The target is a bacterial aromatic ring hydroxylase.

Target sequence: MAPTTAAVLEALKQVYDPEIPVDVVNLGLVYDVTIEDGVVRIKMTTTSPGCPVGDYLAQEVERILGKLDGVEQVRVEFVWDPPWSPELMSAHGRKSLGWG

Starting binder sequence: GPPPEERVSPALLRVAENFYRRAEENLAYLERKAREKGMEGREEVREIIREIREKLEELRRELENVSEELTNQDIKDRLIAIFRLLDALRRALQ

Folding the sequences together gives this model.
Amino acid sequence: MAPTTAAVLEALKQVYDPEIPVDVVNLGLVYDVTIEDGVVRIKMTTTSPGCPVGDYLAQEVERILGKLDGVEQVRVEFVWDPPWSPELMSAHGRKSLGWG
Amino acid sequence: GPPPEERVSPALLRVAENFYRRAEENLAYLERKAREKGMEGREEVREIIREIREKLEELRRELENVSEELTNQDIKDRLIAIFRLLDALRRALQ
Repeated sequence: MAPTTAAVLEALKQVYDPEIPVDVVNLGLVYDVTIEDGVVRIKMTTTSPGCPVGDYLAQEVERILGKLDGVEQVRVEFVWDPPWSPELMSAHGRKSLGWG
Repeated sequence: GPPPEERVSPALLRVAENFYRRAEENLAYLERKAREKGMEGREEVREIIREIREKLEELRRELENVSEELTNQDIKDRLIAIFRLLDALRRALQ
């Protein structure tokens, strides 16, 4: 039984940027979630292209989503268009940093 | 001066330093792209890079010598301006 998009997004809130204390969902790093036959594909970005944070985040996303019922495989694709900006943070993410 | 709850906190300063580093990494990436595309000599590209560097240097000095007038909103505004310029540079290289 495949997971829902909502369950995937909720689980992704357990994944934090290693230097910015905001989870990847509230930081605005998750651009797309697709789910087909137990395969969860995540399209996401990082706050800077080409830095090693992407490898760390991919490992954490795979670990966390792999615990969900019905997930057989997790595939993370990193994209940098559009580029990330602090303006992509959710209201919750901004509040957690004191930015209102 | 600004109310205490609006003044930049030590926690935000650490986060700002991390965002500053991420902005520097973005600039380095885009400068490499400009070189790869033979566009580093274009006036528009050079001007945007210069402006990004100026804003990064100004922010670095503010983070190193925090004044009592510096607020959380100031840091947010500085970072947004820098990342908007990074996007402008990216668009100029397309």

Every structure and effect described here is a computed prediction, and none has been measured.

## Design 1: Phe19Leu

Relative to the starting design, the Phe19Leu variant is predicted to bind better. In the binder's first helix, Phe19 lies against the target's Ile20, Trp84 and Trp99. Leucine keeps Ile20 and Trp84 but lets go of Trp99 in this model. Elsewhere, binder Leu12 reaches target Leu97 and binder Phe83 reaches target Ser85, while binder Arg22 loses its salt bridge to target Asp17. A smaller hydrophobic side chain may let the surfaces settle together more comfortably. Leu19 is carried forward.

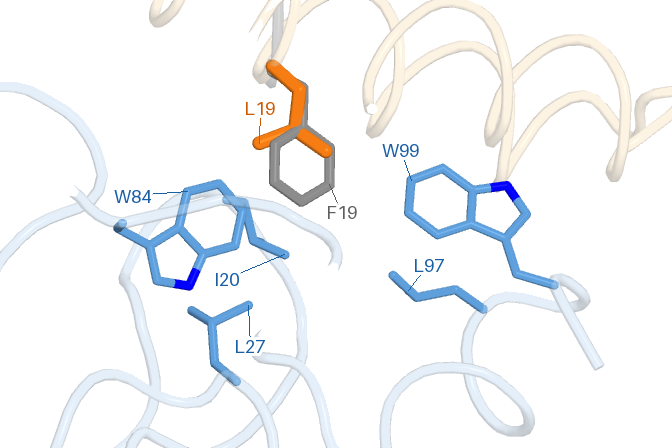
Phe19Leu beside target Ile20, Trp84 and Trp99, with the old side chain gray, the new one orange and target residues blue. The close-ups each come from a single predicted structure, whose polar contacts are dashed; the discussion ignores those that don't recur across predictions.

## Design 2: Arg22His and Lys76Tyr

With Arg22His and Lys76Tyr, the binder is expected to rank above the best design so far. His22 replaces arginine's salt bridge to target Glu19 with a hydrogen bond, and keeps the contacts with target Thr47 and Ser48. In the third helix, Lys76 holds a positive charge close to the target's positive Arg94. Tyrosine removes that repulsion and spreads its ring across target Pro86, Arg94 and Trp99. This is an attractive explanation, though either change could supply the gain. Both are kept.

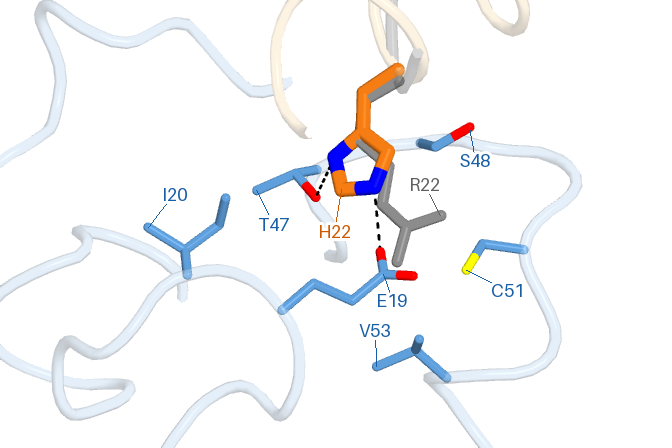
Arg22His with target Glu19, Ile20, Thr47 and Ser48.

## Design 3: Asn18Asp and Gln73His

The predicted affinity of the Asn18Asp, Gln73His variant comes out about even with the best design so far. Binder Asn18 hydrogen-bonds to the backbone of target Glu19, whereas aspartate, which lacks the amide donor, only grazes Glu19 and Ile20. Binder Gln73 has no lasting contact, and histidine merely brushes target Trp99 and Gly100. The lost hydrogen bond seems dispensable. Neither change is kept.

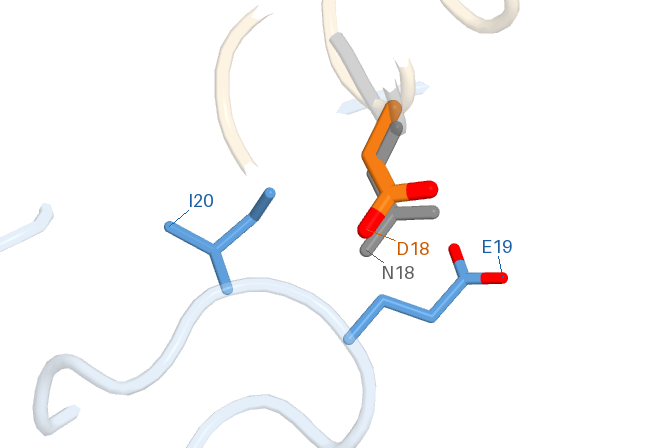
Asn18Asp next to target Glu19 and Ile20.

## Design 4: Leu12Arg and Asn72Arg

Compared with the best design so far, Leu12Arg with Asn72Arg is predicted to bind worse. Binder Leu12 rests against target Trp99, but arginine shifts to target Leu97 and Gly98, hydrogen-bonding to the Leu97 backbone. Binder Arg72 keeps asparagine's bond to the Gly98 backbone and touches Trp99, yet loses the backbone hydrogen bond to that tryptophan. Long, charged side chains may be poor company for this largely nonpolar patch. Both changes are dropped.

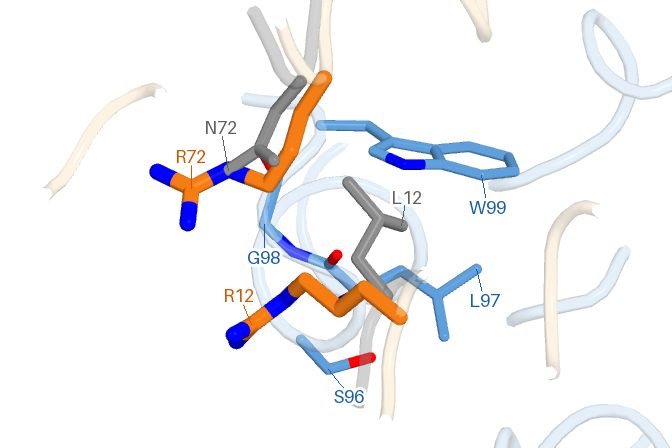
Leu12Arg and Asn72Arg around target Leu97, Gly98 and Trp99.

## Design 5: Arg21Lys and Arg84Ile

With Arg21Lys and Arg84Ile, the binder is expected to rank far below the best design so far. Binder Arg21 forms a salt bridge with target Glu19, and binder Arg84 forms one with target Glu87. Neither replacement makes a stable contact here. Lysine at least retains the charge, while isoleucine offers a glutamate nothing to pair with, but this design cannot separate the two losses. Both arginines stay.

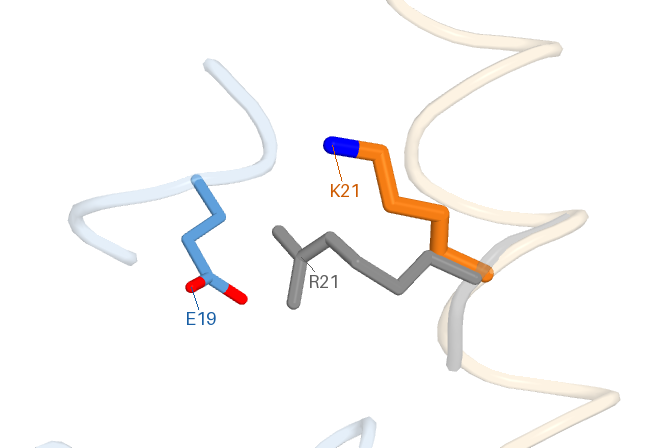
Arg21Lys near target Glu19.

## Design 6: Phe83Leu

Set against the best design so far, the predicted affinity of the Phe83Leu variant comes out far behind. Binder Phe83 covers target Trp84, Ser85 and Pro86. With leucine, the binder can no longer be placed reliably on the target, so there are no new contacts to read. Flat aromatic rings fit well against tryptophan and proline, and a smaller, branched side chain probably cannot fill the same role. Phe83 stays.

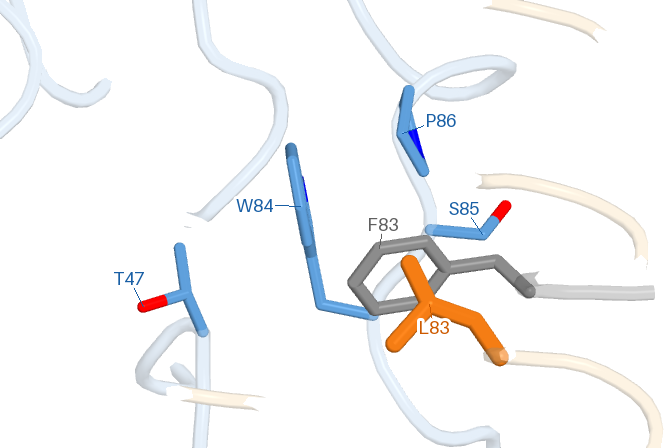
Phe83Leu with target Thr47, Trp84, Ser85 and Pro86.

## Design 7: Arg21Tyr and Asn72His

Relative to the best design so far, Arg21Tyr with Asn72His is predicted to bind about the same. Binder Tyr21 gives up the salt bridge to target Glu19 and finds no other partner. Binder His72 loses the bond to target Gly98, but keeps the backbone hydrogen bond to target Trp99 and leans against that residue. Unless the changes offset each other, the bridge from position 21 matters little, which makes Arg84Ile the likelier problem in design 5. Neither change is adopted.

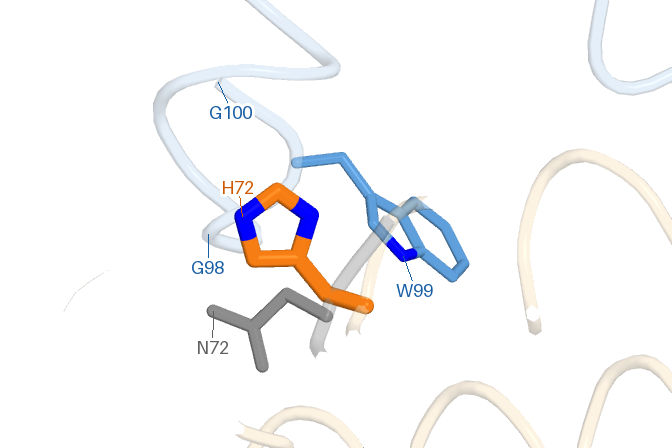
Asn72His beside target Gly98, Trp99 and Gly100.

## Design 8: Tyr76Lys and Ile80Ala

With Tyr76Lys and Ile80Ala, the binder is expected to fall far below the best design so far. Binder Lys76 hydrogen-bonds to the backbone of target Trp99, but again puts a positive charge beside target Arg94. Binder Ala80 still touches target Glu87, though both changed positions lose target Pro86. Binder Asn72 also loses its backbone bond to Trp99. Repulsion, thinner packing or both could explain the drop. The pair is discarded.

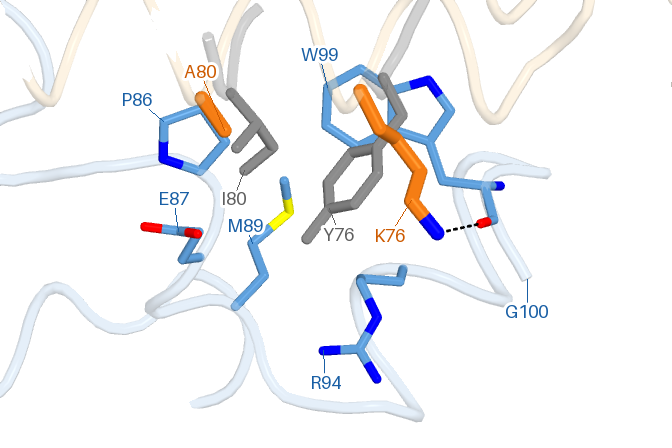
Tyr76Lys and Ile80Ala among target Pro86, Glu87, Arg94 and Trp99.

## Design 9: Glu25Ile and Asn26Leu

The modelled affinity of the Glu25Ile, Asn26Leu variant comes out far behind the best design so far. In the binder's first helix, Glu25 hydrogen-bonds to target Ser48 and Asn26 to the backbone of target Thr47. Their replacements make only nonpolar contacts, Ile25 with target Pro49 and Leu26 with target Pro83. Covering a loop's polar groups while removing their partners is usually costly, and that may be what happens here. Neither change is kept.

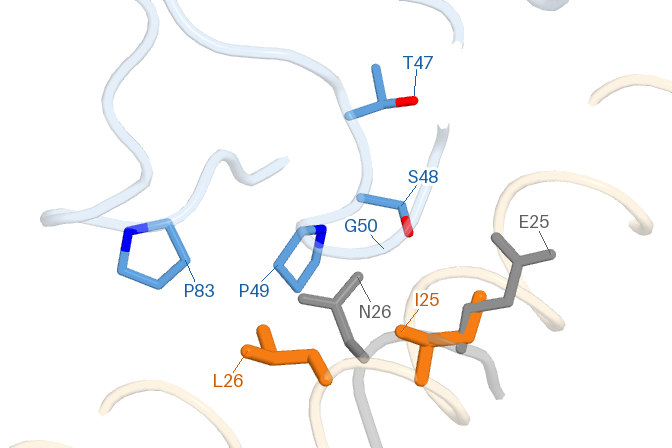
Glu25Ile and Asn26Leu near target Thr47, Ser48, Pro49 and Pro83.

## Design 10: Asp87Gly

Relative to the best design so far, the Asp87Gly variant is predicted to bind about as well. Binder Asp87, in the third helix, only skims target Pro83, and glycine does likewise. Binder Arg90 loses its salt bridge to target Asp81, while binder Asn18 and His22 gain contact with target Glu19 and Ile20, respectively. The aspartate side chain seems to contribute little, but removing it brings no advantage, so it stays.

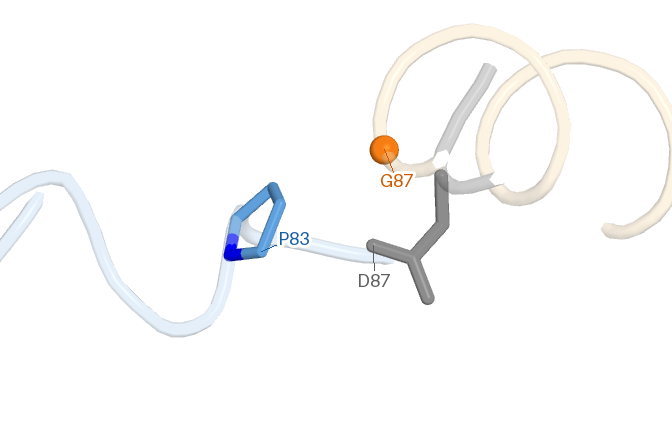
Asp87Gly next to target Pro83.

## Design 11: Leu12Phe and Arg90Pro

With Leu12Phe and Arg90Pro, the binder is expected to rank far below the best design so far. Binder Phe12 touches target Trp99, as leucine does. Binder Pro90 stays against target Pro83 but cannot form the salt bridge to target Asp81, and binder Asn72 loses its backbone bond to Trp99. Design 10 loses the same bridge without evident cost, so other causes look likelier. Proline may distort the third helix, or phenylalanine may crowd Trp99. Both changes are dropped.

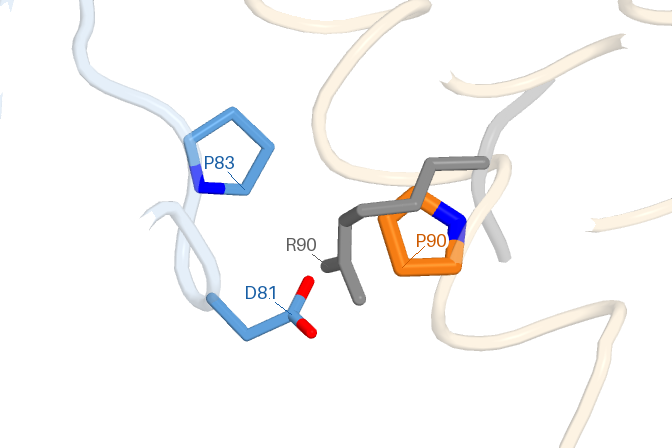
Arg90Pro with target Asp81 and Pro83.

## Design 12: Asp87Phe

Against the best design so far, the computed affinity of the Asp87Phe variant comes out about even. The binder's new ring turns a glancing touch on target Pro83 into fuller contact. Since glycine and phenylalanine fare alike, position 87 appears to have room to spare, and covering Pro83 does not seem enough to help. The change is not kept.

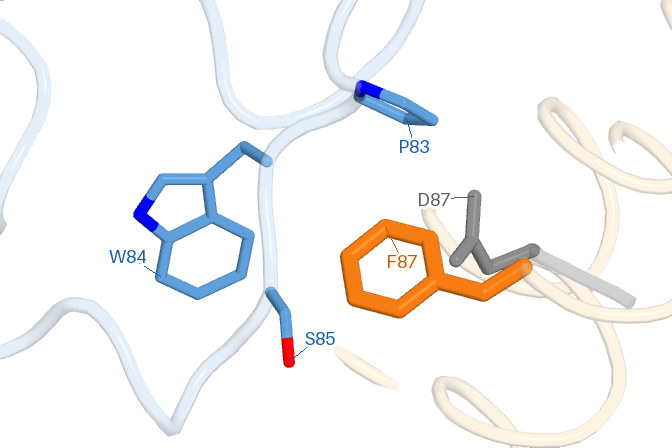
Asp87Phe beside target Pro83, Trp84 and Ser85.

## Design 13: Arg21Lys and Tyr76Glu

Compared with the best design so far, Arg21Lys with Tyr76Glu is predicted to bind about the same. This time binder Lys21 preserves the salt bridge to target Glu19. Binder Glu76 loses tyrosine's contact with target Pro86, but still touches target Trp99 and forms a salt bridge with target Arg94. Charge attraction may make up for the missing ring, which fits the idea that lysine's positive charge is unwelcome at position 76. Neither change is carried forward.

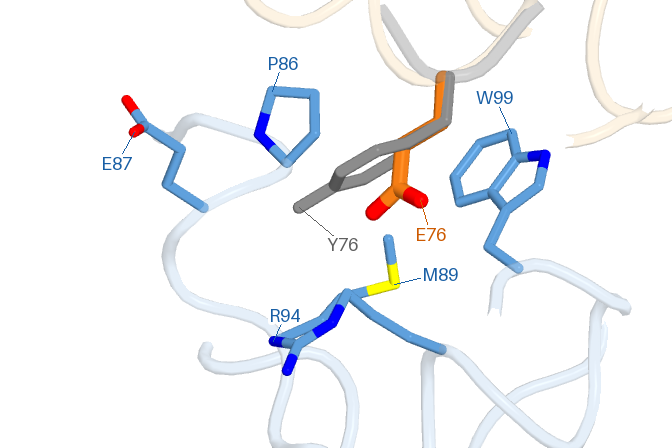
Tyr76Glu with target Pro86, Arg94 and Trp99.

## Design 14: Glu25Trp and Arg84Lys

With Glu25Trp and Arg84Lys, the binder is expected to end up far below the best design so far. Binder Lys84 maintains the salt bridge to target Glu87. Binder Trp25 lies across target Ser48 and Pro49 but loses the hydrogen bond to Ser48, and neighboring binder Asn26 loses its bond to the backbone of target Thr47. The same bonds vanish in design 9, pointing to this polar network, although a cost from lysine cannot be excluded. Both changes are discarded.

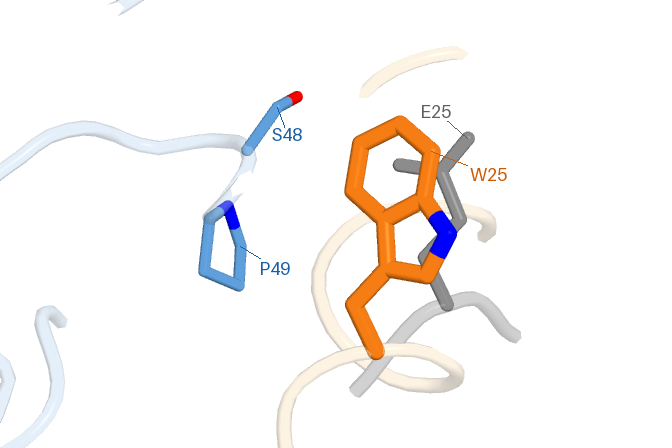
Glu25Trp beside target Ser48 and Pro49.

## Design 15: Arg21Lys and Asp87Met

The predicted affinity of the Arg21Lys, Asp87Met variant comes out level with the best design so far. Binder Lys21 again pairs with target Glu19, and binder Met87 settles against target Pro83. As with phenylalanine, extra nonpolar contact at position 87 brings no clear return. Lys21 has now appeared twice without apparent harm, adding to the suspicion on Arg84Ile in design 5. Neither change is kept.

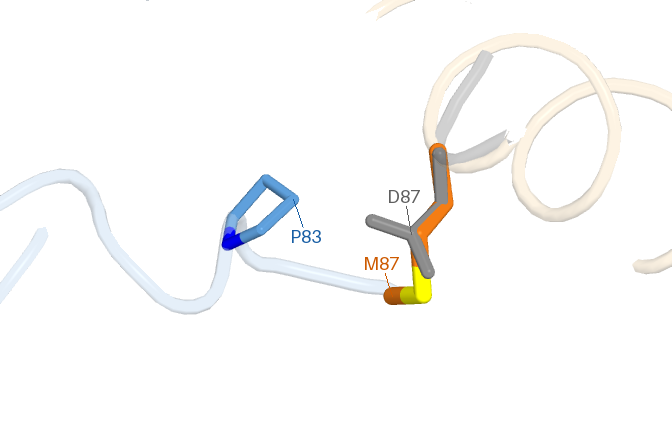
Asp87Met next to target Pro83.

## Design 16: Ile80Ala and Asp87Arg

Relative to the best design so far, Ile80Ala with Asp87Arg is predicted to bind better. Binder Ala80 gives up target Pro86 and keeps target Glu87. Binder Arg87 extends along target Pro82 and Pro83, reaching further than the other residues tried there. Its positive charge may also suit a region containing target Asp81 and Glu87, although it forms no salt bridge. Neither change is tested alone, so the credit cannot be divided. Alanine's presence here does suggest that Tyr76Lys is the main liability in design 8. Both changes are carried forward.

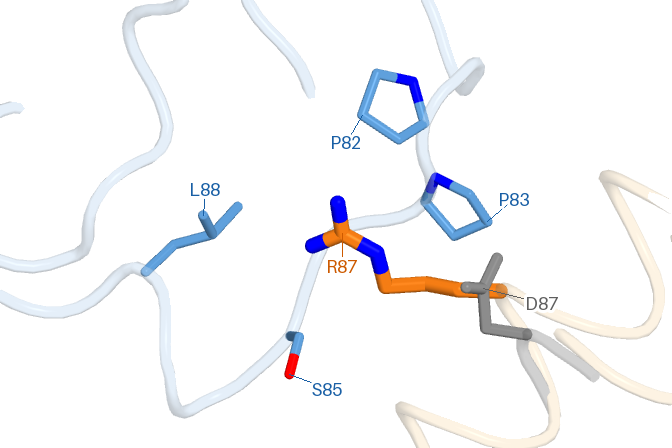
Asp87Arg with target Pro82, Pro83, Ser85 and Leu88.

## Design 17: Leu19Trp and Tyr29Ser

With Leu19Trp and Tyr29Ser, the binder is expected to rank far below the best design so far. Binder Leu19 now nestles among target Ile20, Thr47, Trp84 and Trp99, and binder Tyr29 rests against target Pro49. The variant has no trustworthy bound position, so its contacts cannot explain the result. Tryptophan may overfill a site that prefers leucine to phenylalanine, and serine may be too short to reach Pro49. Both changes are dropped.

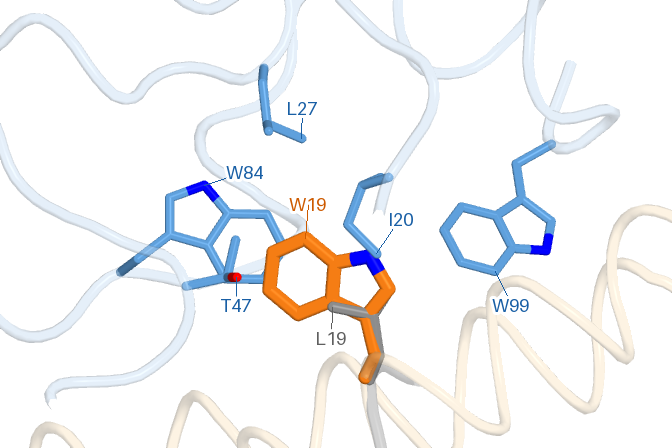
Leu19Trp, with the variant laid onto the earlier design's pose, among target Ile20, Thr47, Trp84 and Trp99.

## The resulting binder

Design 16 is the best overall, carrying Phe19Leu, Arg22His, Lys76Tyr, Ile80Ala and Asp87Arg. It is predicted to bind far better than the starting design, with a confidently modelled interface.

Final binder sequence: GPPPEERVSPALLRVAENLYRHAEENLAYLERKAREKGMEGREEVREIIREIREKLEELRRELENVSEELTNQDIYDRLAAIFRLLRALRRALQ

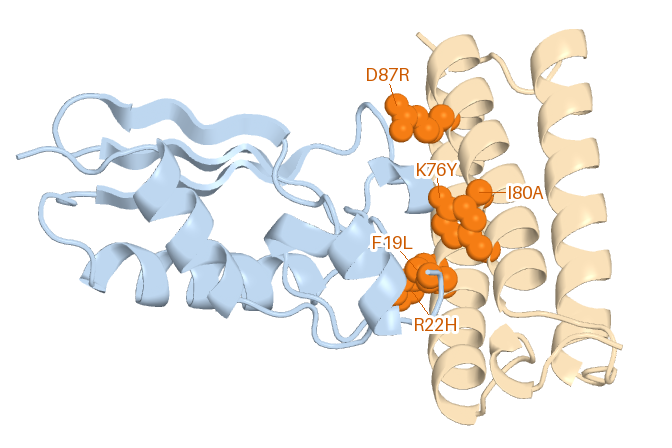
The whole final complex, with the target pale blue, the binder pale orange and side chains that differ from the start as orange spheres.

## What this target wants

The predictions favor a closely fitted hydrophobic center, supplied by the binder's first and third helices. The clearest evidence comes from single changes: binder position 83 prefers phenylalanine to leucine against target Trp84 to Pro86, while position 19 prefers leucine to phenylalanine between target Ile20 and Trp84. Binder Leu12 and Leu79 lie against target Trp99, and binder Tyr29 against target Pro49.

Around that center, they favor matched polar partners, though this evidence comes from paired changes. Binder His22, Glu25 and Asn26 supply hydrogen bonds to target Thr47 and Ser48, and binder Arg84 pairs with target Glu87. Beside target Arg94, binder position 76 does well with tyrosine or glutamate. Binder positions 18, 21, 73 and 87 appear tolerant, with Arg87 favored in combination with Ala80.

The predictions argue against shrinking binder Phe83. More tentatively, they discourage lysine at 76, hydrophobic replacements at 25, 26 or 84, tryptophan at 19, arginines at 12 and 72 together, and proline within the third helix.